Substitutions in a nanobody designed against a Halomonas phage tail assembly protein

Target, Halomonas phage tail assembly protein: MAEILNLDDLNNVLKQFKFQGSVYDICEISLGDFIALTAEQKTMEAKSKAGGITEAELVESYRRNVMRMIPTITADVLDKMTMRQVKTLLDFINAAALEEQLDEDQAKK

Starting nanobody (binder), numbered sequentially along the chain: DVQLVESGGGLVQPGGSLRLSCAASESLANILTLAWYRQGPGEQRELVAVITSKGRTKYADSVKGRFTISRDNAKNMVYLLMSNLRPEDTAVYYCNRWNFGPWGQGTQVTVSS

Backbone model:
Amino acid sequence: MAEILNLDDLNNVLKQFKFQGSVYDICEISLGDFIALTAEQKTMEAKSKAGGITEAELVESYRRNVMRMIPTITADVLDKMTMRQVKTLLDFINAAALEEQLDEDQAKK
Amino acid sequence: DVQLVESGGGLVQPGGSLRLSCAASESLANILTLAWYRQGPGEQRELVAVITSKGRTKYADSVKGRFTISRDNAKNMVYLLMSNLRPEDTAVYYCNRWNFGPWGQGTQVTVSS
């Protein structure tokens, strides 16, 4: 019988947050979402160099990034957040990713 | 909404030192990651240094051992101490949350003999 690798054992919730009484999971990003995020970041950087990022484009980018990292959130729920709440949430997500990078760097030493 | 304003840039000779400051309009206690970036003439913006709320840091290889990022949450300040400056450090320096836009006006650092 061939050996079976269960990849579902590796799917982790990184952090959680609460909004309007509900708890949401911040999860590891899928490969497909990572590719999309990277392509969008390159596009946004090119627009920024050209002096052309609108407020609307920036806000939509925040919205997409949150939806990719938080599989249980819906757009309707996300759209109820203030900009301060969205930015705080993105800061929380980025900090978790940075701490993981730093832990990995430390483990390789 | 938190505003981050850079200052402390200037003209300095090679081998010199300079301390950049970044003042926050609100408490930094609620900002978990802060970074300095720079953009030289005709170059893409690059990460220089990042610091977490716990004080952990990471530096670009090109500045490691020469630059020190720090934060003072009580004063709502982030600093970049730059030592042994080189002409290739010439850039506009930006302070922001890590992996976050939009960008402020920055502060110009020019290293020239």
């Amino acid at each position: 019988m061939a050996e079976i690798l269960n990849l579902d054992d590796l799917n982790n919730v990184l952090k959680q947050f609460k909004f309007q009484g509900s708890v949401y999971d911040i999860c590891e990003i899928s490969l497909g979402d990572f590719i999309a995020l990277t392509a969008e970041q390159k596009t946004m950087e090119a627009k920024s160099k050209a002096g052309g990022i609108t407020e609307a484009e920036l806000v939509e980018s925040y919205r997409r990034n949150v939806m990719r990292m938080i599989p249980t959130i819906t757009a309707d729920v996300l759209d109820k957040m203030t900009m301060r709440q969205v930015k705080t949430l993105l800061d929380f997500i980025n900090a978790a990713a940075l701490e993981e990078q730093l832990d990995e760097d430390q483990a390789k030493k | 909404d938190v505003q981050l304003v850079e200052s402390g840039g200037g003209l300095v000779q090679p081998g010199g030192s300079l301390r950049l400051s970044c003042a926050a309009s609100e408490s930094l206690a609620n900002i978990l990651t802060l970074a300095w970036y720079r953009q030289g003439p005709g170059e893409q913006r690059e990460l220089v240094a990042v610091i977490t709320s716990k004080g952990r840091t990471k530096y670009a290889d090109s500045v490691k051992g020469r630059f020190t990022i720090s934060r003072d949450n009580a004063k709502n300040m982030v600093y970049l101490l730059m030592s042994n400056l080189r002409p290739e450090d010439t850039a506009v320096y930006y302070c922001n949350r890590w992996n976050f836009g939009p960008w402020g006006q920055g502060t110009q650092v020019t290293v020239s003999s």

All structures and binding outcomes described here came from computational prediction, and none was measured.

Following K54Y in CDR2, the complex with the target was predicted to be far less stable. K54 had only grazed target E99, yet the variant could not be placed on the target with confidence. Losing a positive charge near an acidic residue, or adding a bulky ring, may have mattered, but so marginal a contact did not explain the size of the effect.

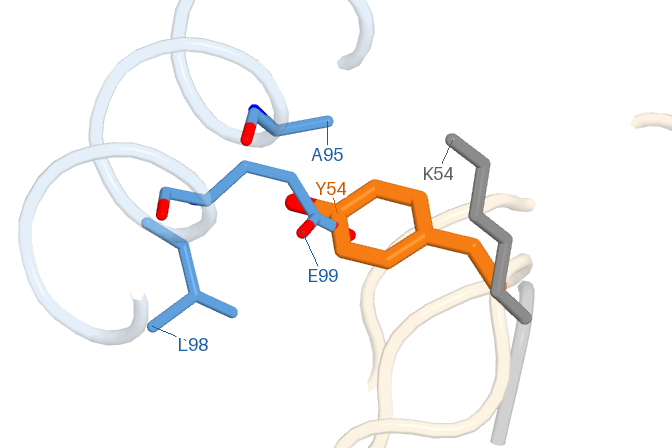
K54Y laid onto the parent's pose near target A95, L98 and E99, with the old side chain in gray, the new one in orange and target residues in blue. Here and below, any dashes link polar atoms that lie close in one sampled model; only those that persist from model to model count as bonds in the text.

R56M, also in CDR2, was expected to weaken binding. R56 had formed salt bridges with target E99 and D103, packed against L102, and hydrogen-bonded to Q106 and the L102 backbone. No reliable pose emerged for the variant. Methionine keeps a long, flexible side chain but lacks the charged tip, suggesting that this acidic stretch of helix needed more than hydrophobic contact.

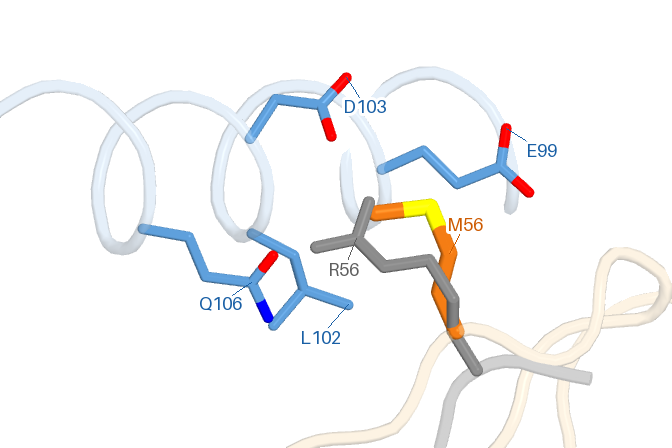
R56M beside target E99, L102, D103 and Q106.

The predicted effect of I31N on affinity was strongly detrimental. I31, in CDR1, had made only glancing contact with target D91, and the variant's binding mode was uncertain. The contacts offered little explanation, although the hydrophobic isoleucine may have helped hold the loop in shape.

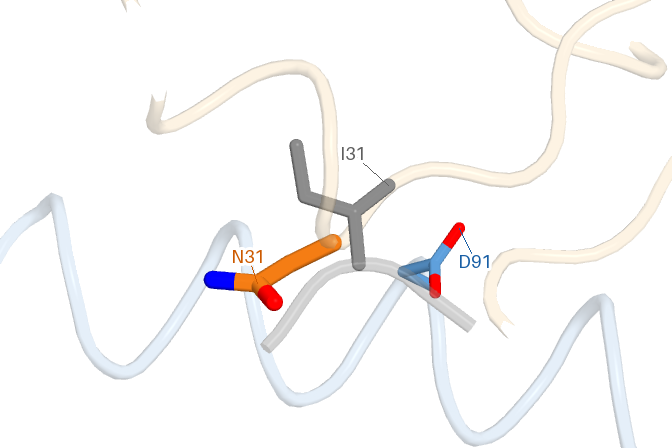
I31N near target D91.

Following I31V+R56K+R97L, the modelled complex was less stable, and its pose was unreliable. In the parent, I31 and the CDR3 residue R97 had merely brushed target D91 and K87, respectively, whereas R56 was extensively engaged. Lysine keeps the charge but offers fewer hydrogen-bonding options than arginine. That was a plausible cause, though the substitutions were not separated.

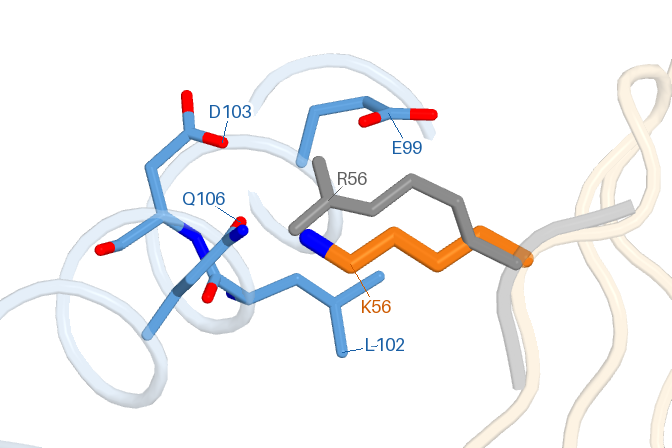
R56K laid onto the parent's pose beside target E99, L102, D103 and Q106.

R56H+T57I+P102G was expected to weaken binding, and it too gave no dependable pose. Histidine is shorter than arginine and mostly uncharged, so it probably could not bridge to target E99 and D103. Binder T57 had lain at the edge of target L102, and binder P102 near target L58 and Y62. Replacing the proline might also have loosened CDR3, leaving the cause unresolved.

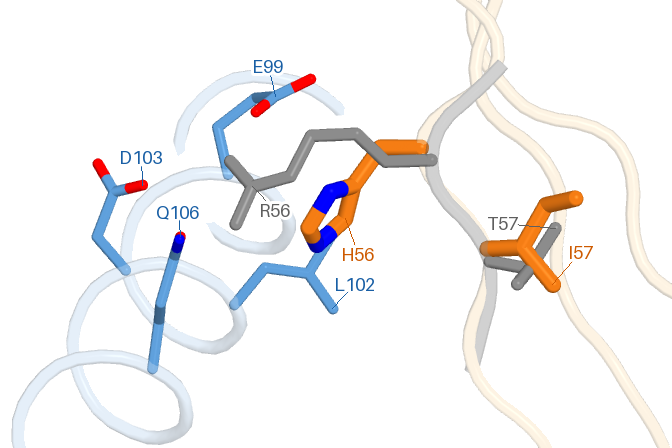
R56H and T57I laid onto the parent's pose near target E99, L102, D103 and Q106.

The predicted effect of G101Y on affinity was beneficial. This CDR3 glycine had scarcely reached target Y62, whereas the tyrosine packed against target M44 and made a backbone hydrogen bond to Y62. Binder K58 also gained a hydrogen bond to target Q101. The ring probably covered hydrophobic surface that glycine had left unused. This variant replaced the starting design as the parent.

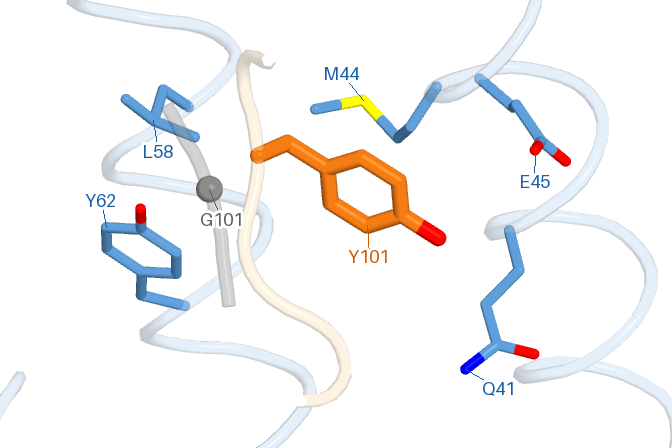
G101Y among target Q41, M44, E45, L58 and Y62.

Following Y101F, the complex was predicted to be about equally stable. Phenylalanine kept the packing on target M44 and the backbone hydrogen bond to Y62, and also contacted target Q41, E45 and I53. The tyrosine hydroxyl therefore appeared dispensable, but the added contacts brought no clear advantage, and the parent kept Y101.

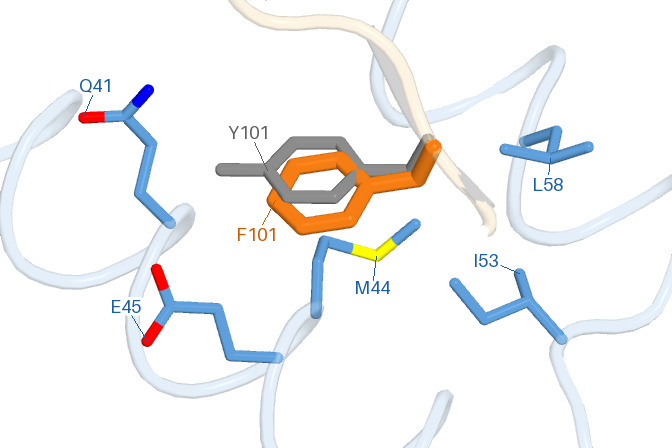
Y101F among target Q41, M44, E45, I53 and L58.

T33N+V50I+R56I was expected to weaken binding severely. In the parent, T33 of CDR1 had hydrogen-bonded to target D91 through both backbone and side chain and packed on A95. V50 of CDR2 had rested on target L98, and R56 had engaged target L102 and D103. The variant could not be positioned reliably. Losing the arginine fitted the earlier results, but the other substitutions may have contributed.

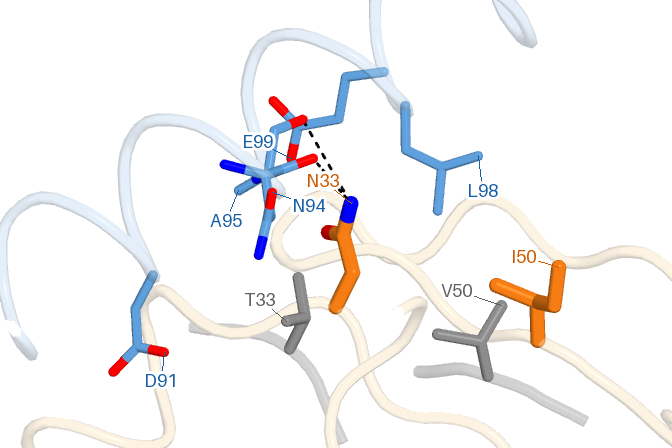
T33N and V50I near target D91, N94, A95, L98 and E99.

For N30R in CDR1, essentially no effect on affinity was predicted. The asparagine had been only a marginal neighbor of target D91. The arginine lay close to the like-charged target R84, while binder Y101 gained packing on target I53. This peripheral position seemed to tolerate a long, charged side chain without profiting from it, and the substitution was not retained.

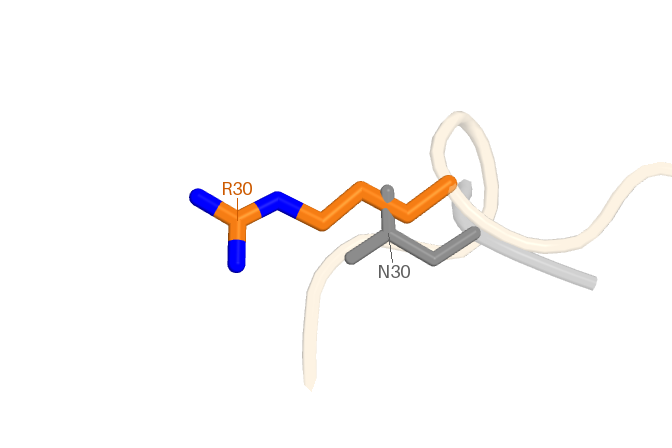
N30R, with no target residue close enough to be drawn.

Following L32G in CDR1, the modelled complex was much less stable. L32 had packed against target D91, F92 and A95 and made a backbone hydrogen bond to D91, which the glycine hardly reached. Binder T33 also lost its hydrogen bonds to target D91, and a new salt bridge from binder R97 to that aspartate did not compensate. The leucine probably both covered hydrophobic surface and seated CDR1 against the helix.

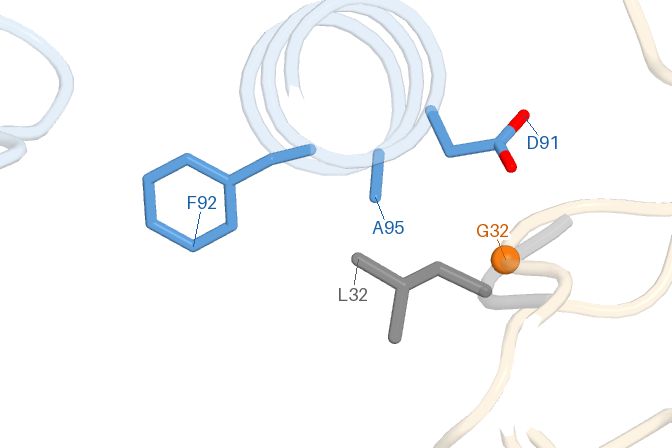
L32G beside target D91, F92 and A95.

F100Y in CDR3 was expected to weaken binding. F100 had packed against target Y62, K87 and L90, and the tyrosine kept Y62 and L90 but lost K87. Binder T33 gained packing on target L98 and gave up its hydrogen bonds to D91. The added hydroxyl may have fitted poorly in this largely hydrophobic site and displaced the ring.

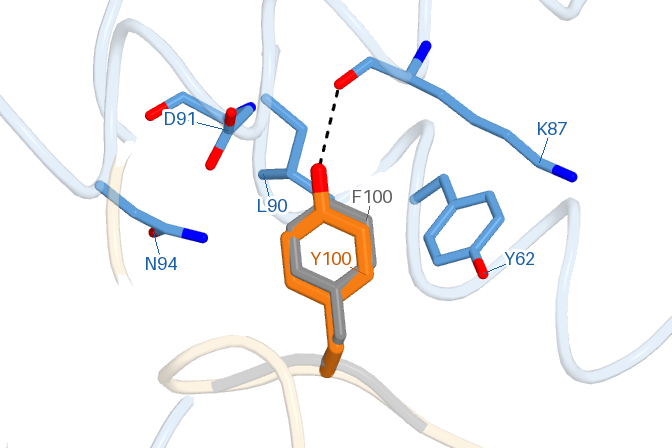
F100Y among target Y62, K87, L90, D91 and N94.

The predicted effect of F100W on affinity was beneficial. Tryptophan preserved the packing on target Y62, K87 and L90. Elsewhere, binder T33 gained contact with target L98, binder W98 with target Q101, and binder Y101 with target I53. T33 again lost its hydrogen bonds to target D91, so that loss alone was unlikely to explain the F100Y result. The site evidently had room for a larger ring, and this variant became the parent.

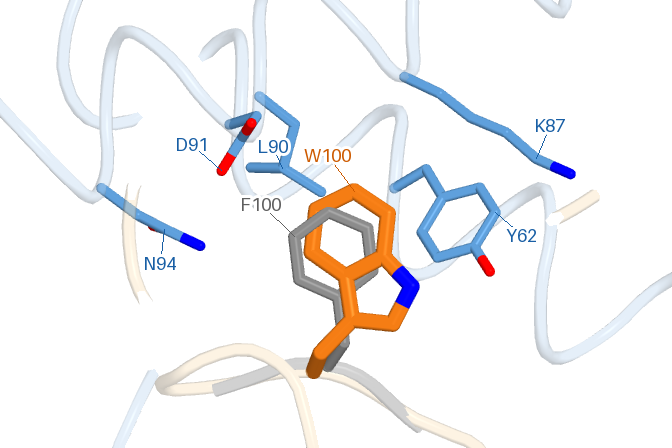
F100W among target Y62, K87, L90, D91 and N94.

Following T52I+W98I+W100F, the complex was predicted to be more stable. In CDR2, I52 kept the threonine's packing on target L98 and extended it to E99. In CDR3, I98 retained the tryptophan's backbone hydrogen bond to target N94 and its packing on N94 and L98, but not on Q101. The restored F100 contacted the same residues as W100. Binder T33 regained its hydrogen bonds to target D91 and packed on N94. Branched aliphatic side chains may have suited the surface around target L98, but no single substitution could be credited. All three were carried forward.

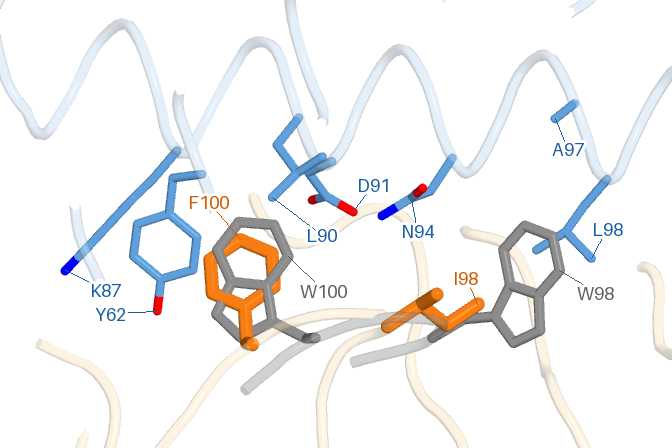
W100F and W98I among target Y62, K87, L90, D91, N94, A97 and L98.

T33A+R56Y+R97M was expected to weaken binding greatly, and its pose was uncertain. T33 had been hydrogen-bonded to target D91 and packed on N94, A95 and L98, a surface alanine would cover poorly. R56 had contacted target L102, D103 and Q106, while R97 had only skirted target K87 and D91. Reduced packing and the removal of positive charge near acidic residues could both have contributed.

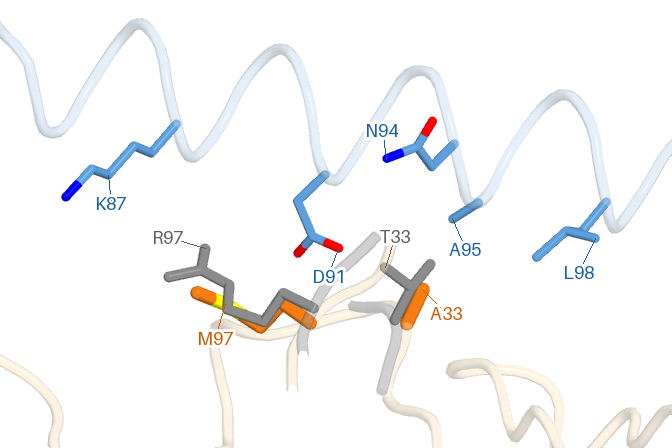
T33A and R97M near target K87, D91, N94, A95 and L98.

The predicted effect of L32M+N99G+Y101I on affinity was detrimental. M32 kept the leucine's contacts with target D91 and F92 but lost A95. In CDR3, G99 lacked the asparagine's hydrogen bond to target Q41. I101 still packed on target M44 and L58 but lost the tyrosine's contacts with S48 and I53 and its backbone hydrogen bond to Y62. Binder I98 also left target L98, and binder K54 approached the like-charged target K15. The interface was thinner in several places, and no single cause was isolated.

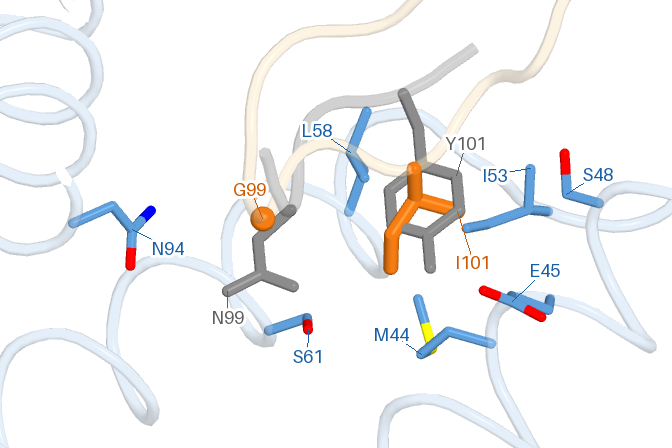
Y101I and N99G near target M44, E45, S48, I53, L58, S61 and N94.

Following G55R in CDR2, the modelled complex was less stable. Neither residue made a consistent contact with the target. However, binder T33 lost packing on target N94 and L98, and binder V50 lost L98, while I52 gained target A95. The effect was probably indirect, since glycine permits backbone turns that other residues adopt less easily.

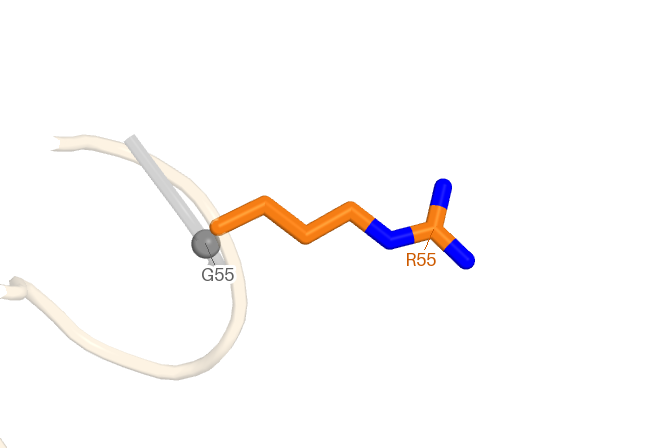
G55R, with no target residue near enough to be shown.

Y101F, applied this time to the newer parent, was expected to leave binding about as it was. Phenylalanine kept the packing on target M44, I53 and L58 and the backbone hydrogen bond to Y62, exchanging target S48 for Q41. Binder N99 lost its hydrogen bond to that glutamine. The ring again seemed to matter more than the hydroxyl, and Y101 stayed.

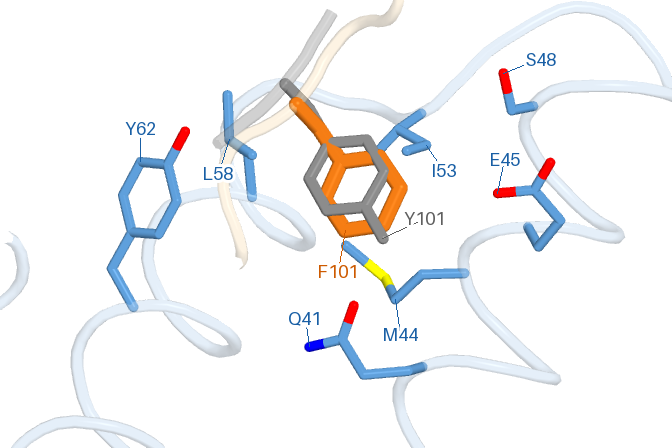
Y101F among target Q41, M44, E45, S48, I53, L58 and Y62.

The predicted effect of T33V on affinity was beneficial. Valine has nearly the shape of threonine, with a methyl in place of the hydroxyl. It gave up the side-chain hydrogen bond to target D91 but kept the backbone bond and the packing on N94, A95 and L98, although binder I98 lost contact with target L98. A nonpolar branch probably suited this surface better than a hydroxyl that had to shed water to bind. The variant became the parent.

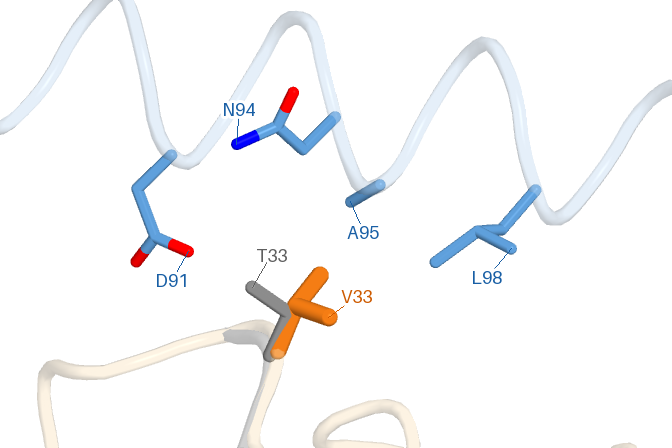
T33V beside target D91, N94, A95 and L98.

Following I52P, the complex was predicted to be far less stable. Proline still packed on target L98 but no longer reached E99. Binder L32 and V33 lost their backbone hydrogen bonds to target D91, and V33 lost packing on N94. New contacts from binder R56 to target Q106 and from binder N99 to target N94 did not offset this. Proline's constrained backbone may have distorted CDR2 and shifted the neighboring CDR1.

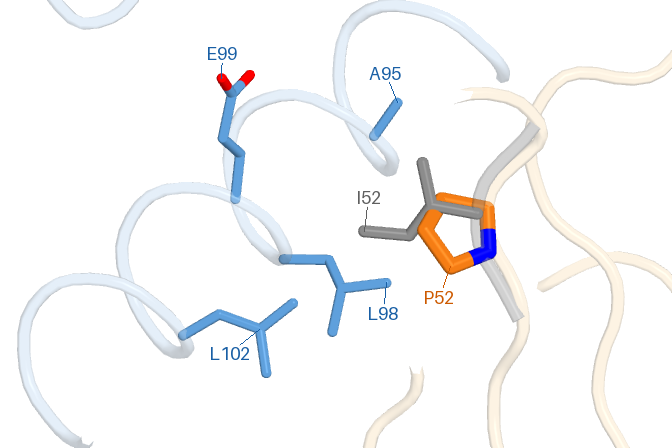
I52P beside target A95, L98, E99 and L102.

The best design overall carried T33V+T52I+W98I+G101Y. It was predicted to bind far better than the starting nanobody, and its interface was modelled with confidence.

Final nanobody: DVQLVESGGGLVQPGGSLRLSCAASESLANILVLAWYRQGPGEQRELVAVIISKGRTKYADSVKGRFTISRDNAKNMVYLLMSNLRPEDTAVYYCNRINFYPWGQGTQVTVSS

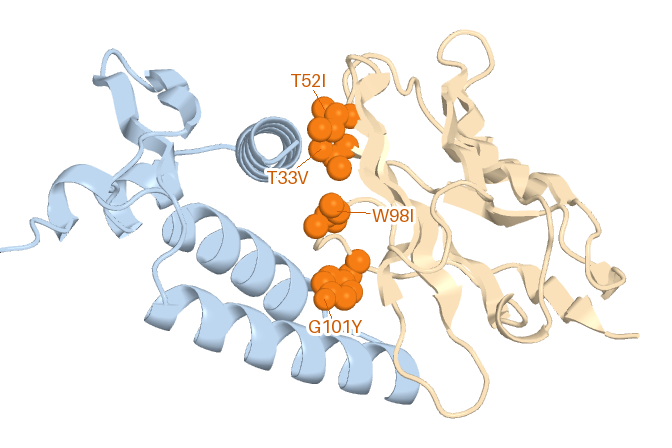
The final complex, with the target in pale blue, the binder in pale orange and side chains that differ from the start as orange spheres.

Overall, the predictions favored hydrophobic packing along the target helix from K87 to L102, supported by backbone hydrogen bonds to target D91 and N94. Binder L32 covered target F92 and A95, and a branched, nonpolar V33 lay against target N94, A95 and L98. Binder V50 and I52 also rested on target L98, and binder I98 on target N94, although both isoleucines were introduced only in combination. CDR3 favored aromatic rings: phenylalanine or tryptophan at position 100 against target Y62, K87 and L90, and tyrosine or phenylalanine at position 101 against target M44, I53 and L58.

The acidic end of the helix favored positive charge, with binder R56 pairing with target E99 and D103, and binder K58 with target D105. Every variant lacking R56 was predicted to bind less well, though only R56M tested this alone. Further salt bridges in the final model joined binder D1, R45 and R97 to target K87, E45 and D91, respectively. The predictions argued against glycine at binder position 32, proline at 52 and tyrosine at 100. They also disfavored I31N, K54Y and G55R, so binder residues with little direct contact could not be assumed free to change.